Researcher: The target is a bacterial VOC domain-containing protein. Its sequence is MLHHASFGVSNIQTSSSFYDAVFSALGYSRVWEDLTPGSADQAIGYGPPDSGDKFAIKLRAGAAISGGSGHHLAFAAPSREAVNAFHLAALEHGGVDNGGPGLRPHYGPHYYAAFVIDPDGNHIEAVWKSPSR

The binder is an antibody Fv, starting from VH: EVQLQESGPSLVKPSQTLSLTCSVTGDAVSNFNWSWIRKFPGNKLEYMGYIGTNGKTLYHPSLKSRISITRDTSKNQYYLQLNSVTTEDTATYYCASPVGRVWGAGTTVTVSS VL: DIVLTQSPATLSVTPGDSVSLSCRASQSVKSYLHWYQQKSHESPRLLIKYASFLDSGIPSRFSGSGSGTDFTLSINSVETEDFGMYFCQQIITRLSTFGGGTKLEIK

Modelled complex:
């Protein structure tokens, strides 16, 4: 289905600190990077340790991210505790709260999620869905 | 493994400015949001404000006219400045992460004539 | 601002007793409430996150419950190291607030 996605970021150091922390909470890590000094095309890819990247941040000089109303990206979390840790990590690393961890019954009885805004205004979510809980 | 250490005077006179330093080790000060929290005699905790990774600050409304939180990335430190102190500002002052997972040891400041 | 009222102010118990500490918010904070322990001459220690989730390394005799405005921290079979101050904190607002604390002391 969705193969991969990317966000533009205005500061690769700030955004890599943020995404390293929130993805570590979800069990993801950097799987590649291109941080050549002076490059206008710096980027970092993230994903599960044993697969190719599913998500990347890409340096975009002078450009703000403009996803429009309703834009966001949701990342799979392995547990409710991982959703909680994602939210705390985001708030510590320059993110903004956009809906704290909790059940979202209108999405289903097992939908546990948190919502934050990244340093560039990108809307992100971590979600855990248990088929039996 | 981020560690926080407060430093500054233990005694300040009324009407003076209280200035405290938080030294950060284990990561860059610019990679985190940082806060100041104080505990009064009687164990009441007050969240004074914070500074974000983008340098923007947010302060408790009761302190907004006299508080300043700043940082220096070259020294890996952030600071509290509280102007026009009174004896009611006597407290233990903590530097901390905004959601309270990391705290410094605290420094007790007495405001006394 | 959101006021958190903790009760009782002091709770005197014998080791082995089970206790409950109350935190009541002046308006709903949903589940965005943390509990801290602070012993004499120490920094606060996070015990419970988001009303009911134990922080890493916290003994299972601690538990949290509640949502909205009414929250409870429970200690099943108090141990001697549990004596000290307990604070609740709401994190629904960016400038959080703390409760006035409950002192847990030996009887």
């Amino acid at each position: 289905m969705l193969h991969h996605a990317s966000f533009g970021v205005s500061n690769i150091q700030t955004s890599s600190s943020f995404y390293d922390a929130v993805f570590s909470a979800l069990g993801y890590s950097r799987v590649w990077e291109d941080l050549t000094p002076g490059s206008a095309d710096q980027a970092i890819g993230y994903g599960p340790p044993d697969s190719g990247d599913k998500f990347a941040i890409k340096l975009r000089a002078g450009a703000a991210i403009s996803g429009g109303s309703g834009h966001h990206l949701a990342f799979a979390a392995p547990s409710r505790e991982a959703v909680n840790a994602f939210h705390l990590a985001a708030l510590e690393h320059g993110g903004v709260d956009n809906g704290g961890p909790g059940l979202r019954p209108h999405y289903g009885p097992h939908y546990y999620a948190a919502f934050v805004i990244d340093p560039d205004g990108n809307h992100i979510e971590a979600v855990w869905k248990s088929p039996s809980r | 493994e981020v560690q926080l250490q407060e430093s500054g005077p233990s005694l300040v006179k009324p009407s003076q400015t209280l200035s405290l330093t938080c030294s950060v080790t284990g990561d860059a000060v610019s990679n985190f949001n940082w806060s100041w929290i104080r505990k009064f005699p009687g164990n009441k905790l007050e969240y004074m404000g914070y500074i974000g990774t983008n340098g923007k600050t947010l302060y408790h409304p009761s302190l907004k006219s006299r508080i300043s939180i700043t940082r220096d990335t070259s020294k890996n430190q952030y600071y509290l400045q509280l102007n026009s102190v009174t004896t009611e500002d006597t407290a233990t002052y903590y530097c901390a992460s905004p959601v309270g997972r990391v705290w410094g040891a605290g420094t007790t400041v007495t405001v006394s004539s | 601002d959101i006021v958190l009222t903790q009760s009782p102010a002091t709770l005197s118990v014998t080791p082995g007793d089970s206790v409950s500490l109350s935190c009541r918010a002046s308006q709903s904070v949903k589940s965005y409430l943390h509990w801290y322990q602070q012993k004499s001459h120490e920094s606060p220690r996070l015990l419970i996150k988001y009303a009911s989730f134990l922080d890493s390394g916290i003994p299972s005799r601690f538990s949290g419950s509640g949502s909205g405005t009414d929250f409870t921290l429970s200690i099943n079979s108090v141990e001697t190291e549990d004596f000290g101050m307990y604070f609740c904190q709401q994190i629904i607002t960016r400038l959080s607030t703390f409760g006035g604390g409950t002192k847990l002391e030996i009887k």

Where does it sit?

Modeller: Mainly against a helix running from target R80 to H93, and the following stretch through P101, with S17 and Y112 nearby. Numbering is sequential along each chain, not by an antibody scheme. All structures and binding outcomes here are computed, not measured.

Researcher: What happens with heavy S97->R and light F53->L?

Modeller: This variant is far less likely to bind, by the model. In the parent, heavy S97 hydrogen-bonds to target E92, and light F53 lies against target R80 and Y112. The variant has no reliable placement. Arginine may be too bulky for serine's spot, or leucine a poor substitute for a flat ring, but the effects can't be separated.

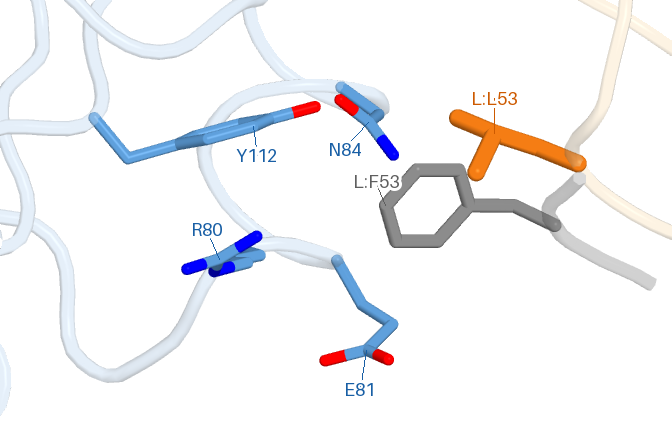
Light F53->L near target R80, E81, N84 and Y112, with the old side chain gray, the new one orange and target residues blue. The close-ups each come from a single predicted structure, whose polar contacts are dashed; the text follows the consensus of the predictions, so the two can differ.

Researcher: And light Y32->H alone?

Modeller: It is predicted to bind more weakly. The tyrosine, in CDR-L1, rests on target G100 and P101 and hydrogen-bonds to the G100 backbone. With histidine, the model can't settle on a pose. The shorter side chain probably can't reach that backbone while covering the loop.

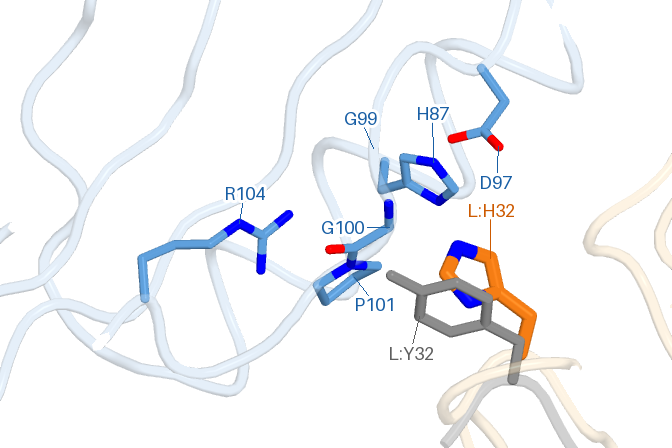
Light Y32->H beside target H87, D97, G100 and P101.

Researcher: What about heavy A28->P with heavy F32->R, both in CDR-H1?

Modeller: The variant is expected to be a stronger binder and becomes the parent. Heavy F32 lay against target E92 and H93. Arginine keeps the H93 contact and forms a salt bridge with E92, answering a charge that phenylalanine could only cover. That is the likelier source of the gain, since heavy position 28 makes no consistent contact either way, though proline may help by stiffening the loop.

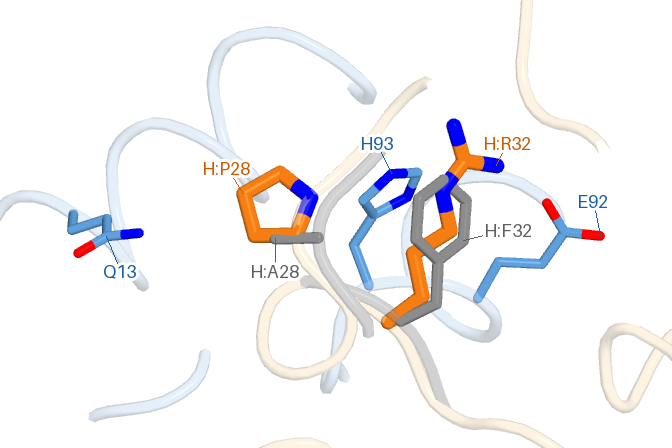
Heavy A28->P and F32->R with target Q13, E92 and H93.

Researcher: From there, heavy D27->Q and R32->E?

Modeller: Binding is predicted to be much weaker. Heavy D27 only grazed target H93, while heavy R32 held the salt bridge to E92. No dependable pose emerges, but putting an acid opposite another acid would plausibly turn attraction into repulsion. The glutamine's share is unknown.

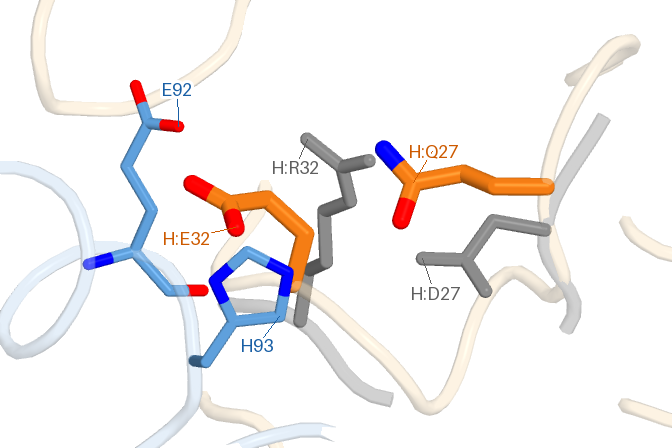
Heavy D27->Q and R32->E, laid onto the parent's pose, near target E92 and H93.

Researcher: How does heavy N31->S fare?

Modeller: It is predicted to bind more tightly, and this is the new parent. The asparagine leaned on target S17, whereas the serine's contact is a backbone hydrogen bond to target H93. The starting design had that bond too, so it doesn't require serine. A smaller side chain may simply let CDR-H1 settle more easily.

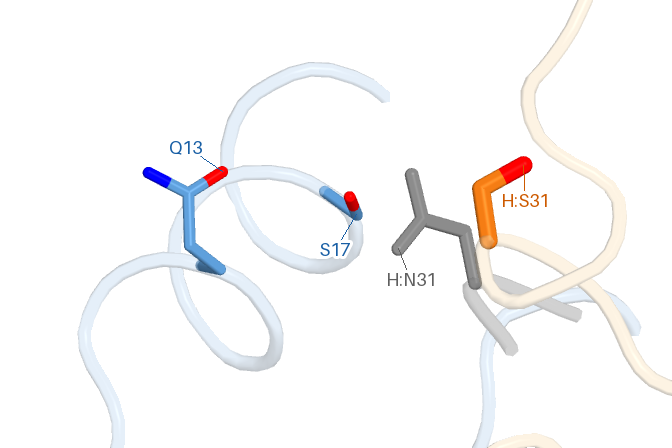
Heavy N31->S near target Q13 and S17.

Researcher: What does heavy R101->T do in CDR-H3?

Modeller: Predicted binding is about the same, so the parent stays. Arginine lay against target L88 and E92. Threonine gives up L88 but still touches E92 and hydrogen-bonds to it. The trade appears even, which suggests that positive charge isn't essential at this position.

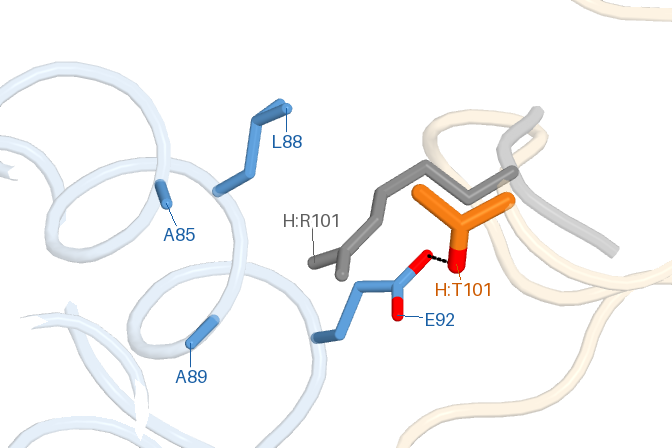
Heavy R101->T beside target L88 and E92.

Researcher: Suppose we combine heavy S31->Q and T53->H.

Modeller: That is expected to be a much weaker binder. Glutamine touches target S17 and loses the backbone bond to H93. In CDR-H2, threonine sat against target H93 and G94, while histidine meets T14 and G94. Heavy R32 gains a hydrogen bond to H93 and heavy S97 presses on E92, but light Y32 loses target H87. Two larger side chains may be shifting the whole Fv.

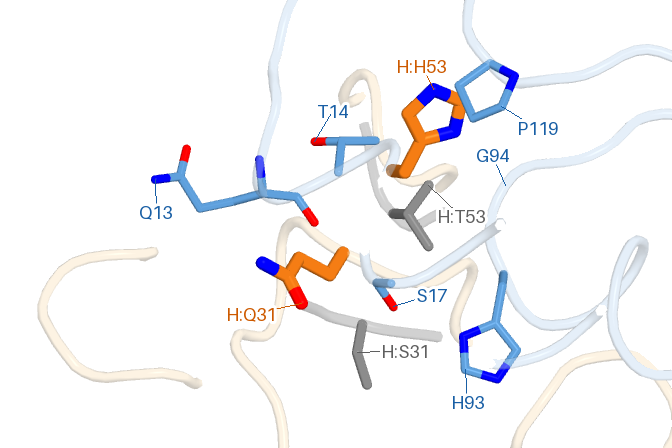
Heavy S31->Q and T53->H among target T14, S17, H93 and G94.

Researcher: And light Y32->K with light Y50->G?

Modeller: By the model, binding becomes far less likely. In this parent, light Y32 covers target H87, D97 and G100, hydrogen-bonding to D97 and the G100 backbone. Light Y50, in CDR-L2, contacts target N84, H87, L88 and P101 and hydrogen-bonds to H87. The variant finds no convincing pose. Lysine could in principle pair with D97, but neither replacement offers a ring's broad surface.

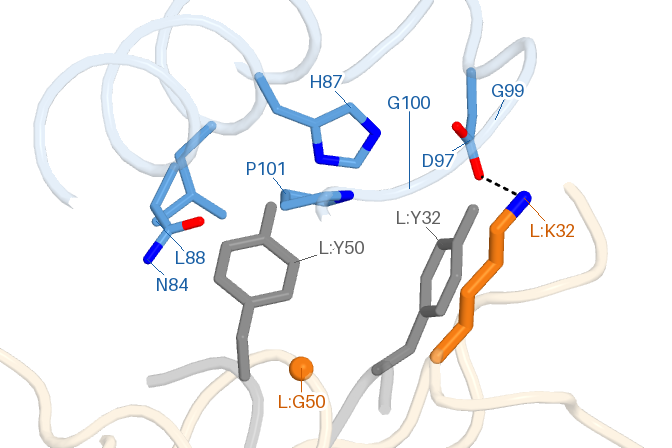
Light Y32->K and Y50->G facing target N84, H87, L88, D97, G100 and P101.

Researcher: What about light Y50->P by itself?

Modeller: It is predicted to bind much more weakly, with no trustworthy pose. Proline can't span the patch from target N84 to P101 or supply the hydrogen bond to H87, and it may distort the loop. One change here is enough to unsettle the modelled complex.

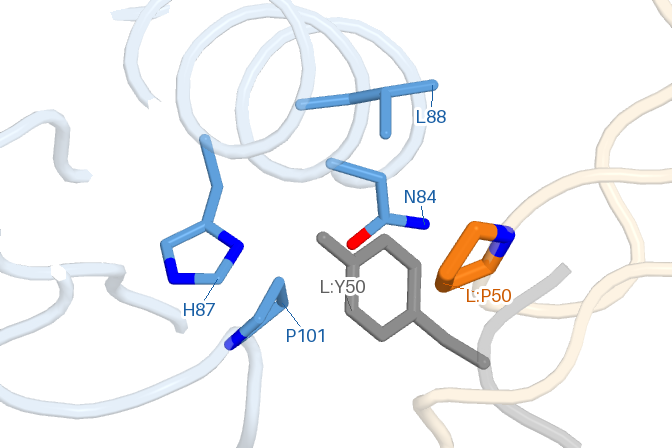
Light Y50->P with target N84, H87, L88 and P101.

Researcher: How about heavy R32->G and S97->D?

Modeller: A far weaker binder is expected. Both original residues engage target E92, one by a salt bridge and the other by a hydrogen bond. The variant can't be placed with confidence. Glycine removes the positive partner and aspartate brings negative charge close to E92, so either could be responsible.

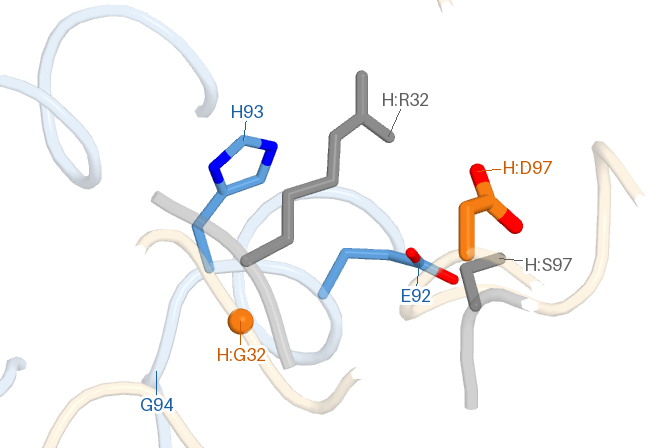
Heavy R32->G and S97->D, laid onto the parent's pose, near target E92, H93 and G94.

Researcher: What comes of heavy G100->R?

Modeller: The variant is much less likely to bind, by the model. Glycine only brushed target E92. The new arginine lies against it without forming a salt bridge, and heavy R32 also presses closer, but heavy R101 loses both L88 and E92. The added bulk seems to displace its neighbour, and CDR-H3 may need glycine's flexibility. Positive charge near an acid isn't automatically useful.

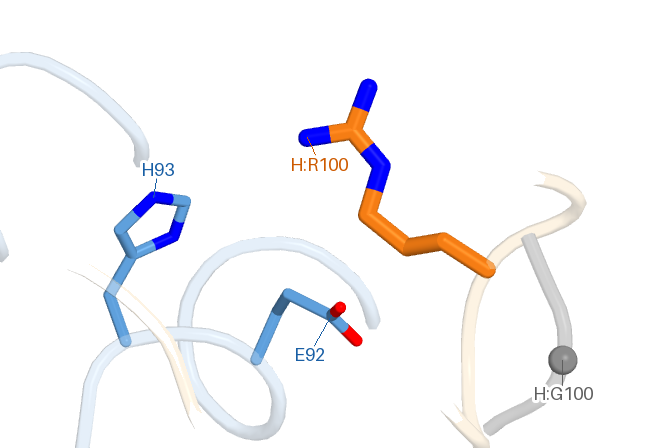
Heavy G100->R near target E92 and H93.

Researcher: And heavy P98->W together with light F53->K?

Modeller: Predicted binding is far weaker. Proline hardly reached target E92, and tryptophan picks up L91. However, lysine keeps only N84 and Y112 of the phenylalanine's contacts, losing target R80, whose positive charge may repel it. Light D55 also ends up near the like-charged target E81, light Y32 loses H87, and light Y50 loses N84. The lost contacts are on the light chain, though either change could cause that.

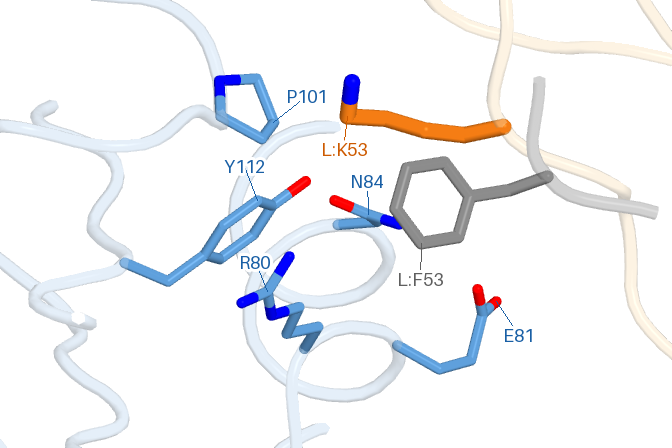
Light F53->K among target R80, E81, N84 and Y112.

Researcher: What about heavy P98->Y with light S31->N?

Modeller: This one is predicted to bind more tightly and takes over as parent. Tyrosine rests on target L91, giving that hydrophobic side chain a partner proline didn't provide. Light S31 had no lasting contact, while asparagine reaches the backbone of target P101 with a hydrogen bond. Each change adds a contact, so both may contribute.

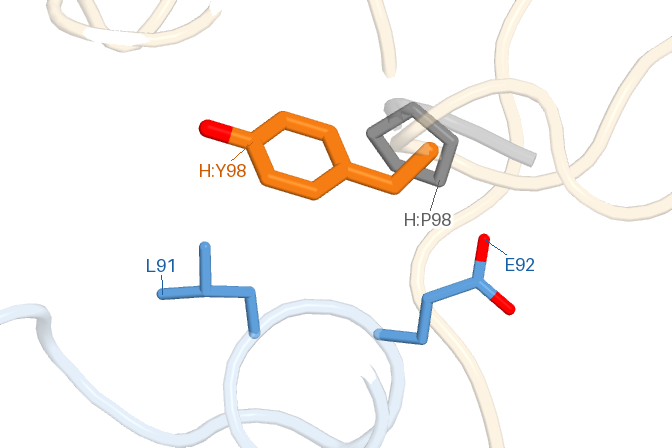
Heavy P98->Y beside target L91 and E92.

Researcher: Then heavy Y98->E?

Modeller: It is expected to be a weaker binder. The ring's contact with target L91 gives way to a glutamate that only skims L91 and E92. Heavy V99 loses target L88, although heavy R32 sits closer on E92. An acid seems ill suited to a spot beside a leucine and another acid.

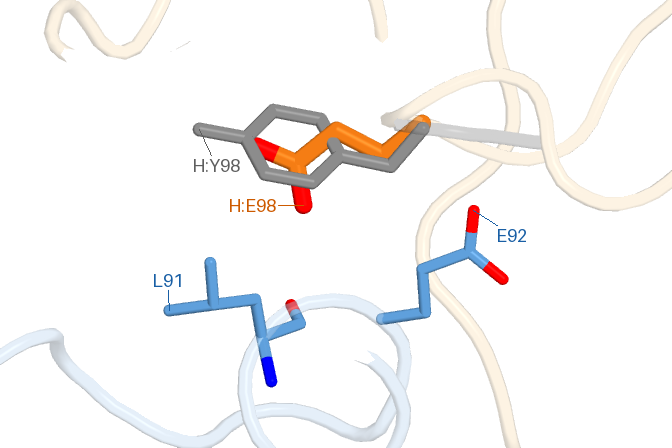
Heavy Y98->E near target L91 and E92.

Researcher: How do heavy D27->E and light Y50->H turn out?

Modeller: The variant is about as likely to bind as the parent, by the model, and isn't kept. Either acid at heavy 27 just grazes target H93. Histidine preserves the tyrosine's contacts with target N84, H87, L88 and P101, hydrogen-bonding to N84 as well as H87, so another polar ring appears to serve. Elsewhere, heavy R32 and G100 gain contacts with target E92, while light K49 loses its salt bridge to E81 and light F53 loses Y112.

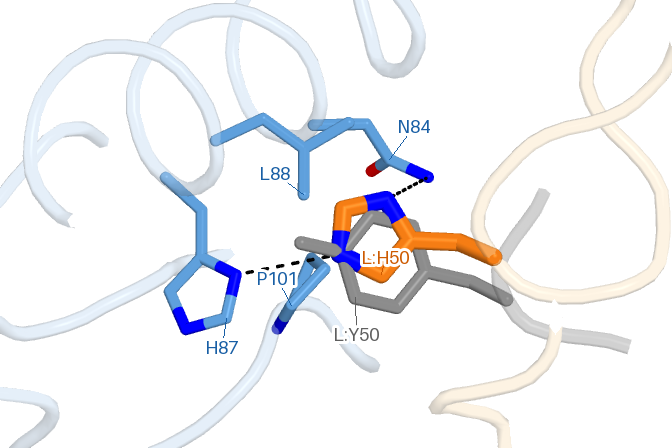
Light Y50->H facing target N84, H87, L88 and P101.

Researcher: And heavy T53->Q with light Y50->I?

Modeller: Much weaker binding is predicted, and no firm pose results. Threonine fitted against target H93 and G94, where glutamine may be too long. Isoleucine is hydrophobic but has neither the tyrosine's flat face nor a group to hydrogen-bond with target H87. That fits a preference for a polar ring at light 50, though the glutamine clouds the comparison.

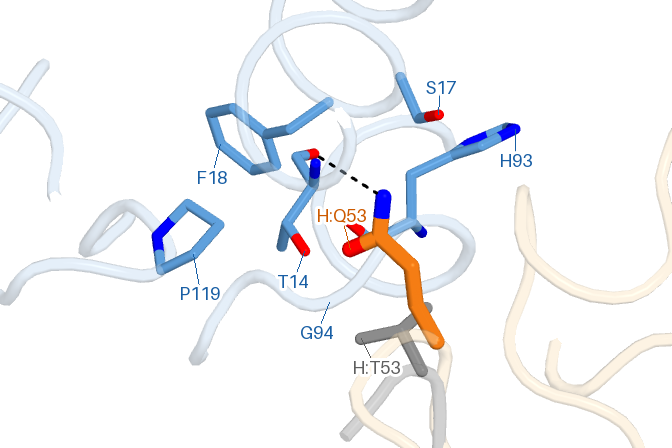
Heavy T53->Q near target T14, S17, H93 and G94.

Researcher: What about heavy N33->S and light K49->R?

Modeller: The variant is less likely to bind, by the model. Serine keeps the backbone-to-backbone bond with target E92 but loses asparagine's hydrogen bond to the L91 backbone, probably because it is too short. At the framework position light 49, arginine preserves lysine's salt bridge to target E81 and its contact with L88. Heavy S31 gains a backbone bond to target S17. The missing L91 bond is the likelier cause, though it isn't isolated.

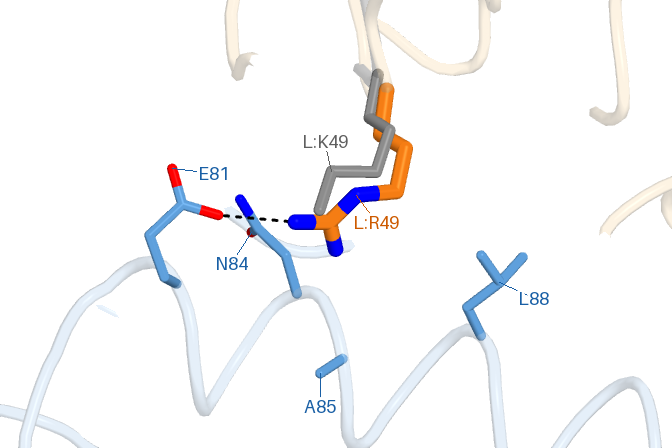
Light K49->R beside target E81, N84 and L88.

Researcher: Which design comes out best overall?

Modeller: The one carrying heavy A28->P, N31->S, F32->R and P98->Y, plus light S31->N. It is predicted to bind far more tightly than the start, with a confidently modelled interface. Its sequences are VH: EVQLQESGPSLVKPSQTLSLTCSVTGDPVSSRNWSWIRKFPGNKLEYMGYIGTNGKTLYHPSLKSRISITRDTSKNQYYLQLNSVTTEDTATYYCASYVGRVWGAGTTVTVSS VL: DIVLTQSPATLSVTPGDSVSLSCRASQSVKNYLHWYQQKSHESPRLLIKYASFLDSGIPSRFSGSGSGTDFTLSINSVETEDFGMYFCQQIITRLSTFGGGTKLEIK

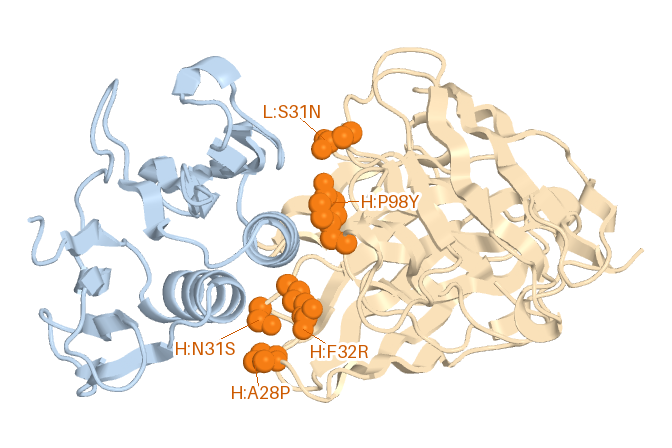
The final complex, with the target pale blue, the binder pale orange and side chains that differ from the start as orange spheres.

Researcher: So what does this target want from a binder?

Modeller: The predictions favor surrounding target E92 with well-placed partners: arginine at heavy 32 for the salt bridge, serine at heavy 97 for a hydrogen bond, and the backbone of heavy N33, whose side chain also reaches the L91 backbone. The target's L88 and L91 suit hydrophobic cover from heavy V99 and a tyrosine at heavy 98.

On the light chain, they favor tyrosine at 32 and a polar ring, tyrosine or histidine, at 50, covering target H87 and the loop around P101. The best design also has light N31 bonding to that loop, a basic residue at light 49 facing target E81, and light F53 against R80 and Y112.

They argue against acids at heavy 32, 97 or 98, extra bulk at heavy 31, 53 or 100, and removing the light-chain rings, although several of those warnings rest on paired changes.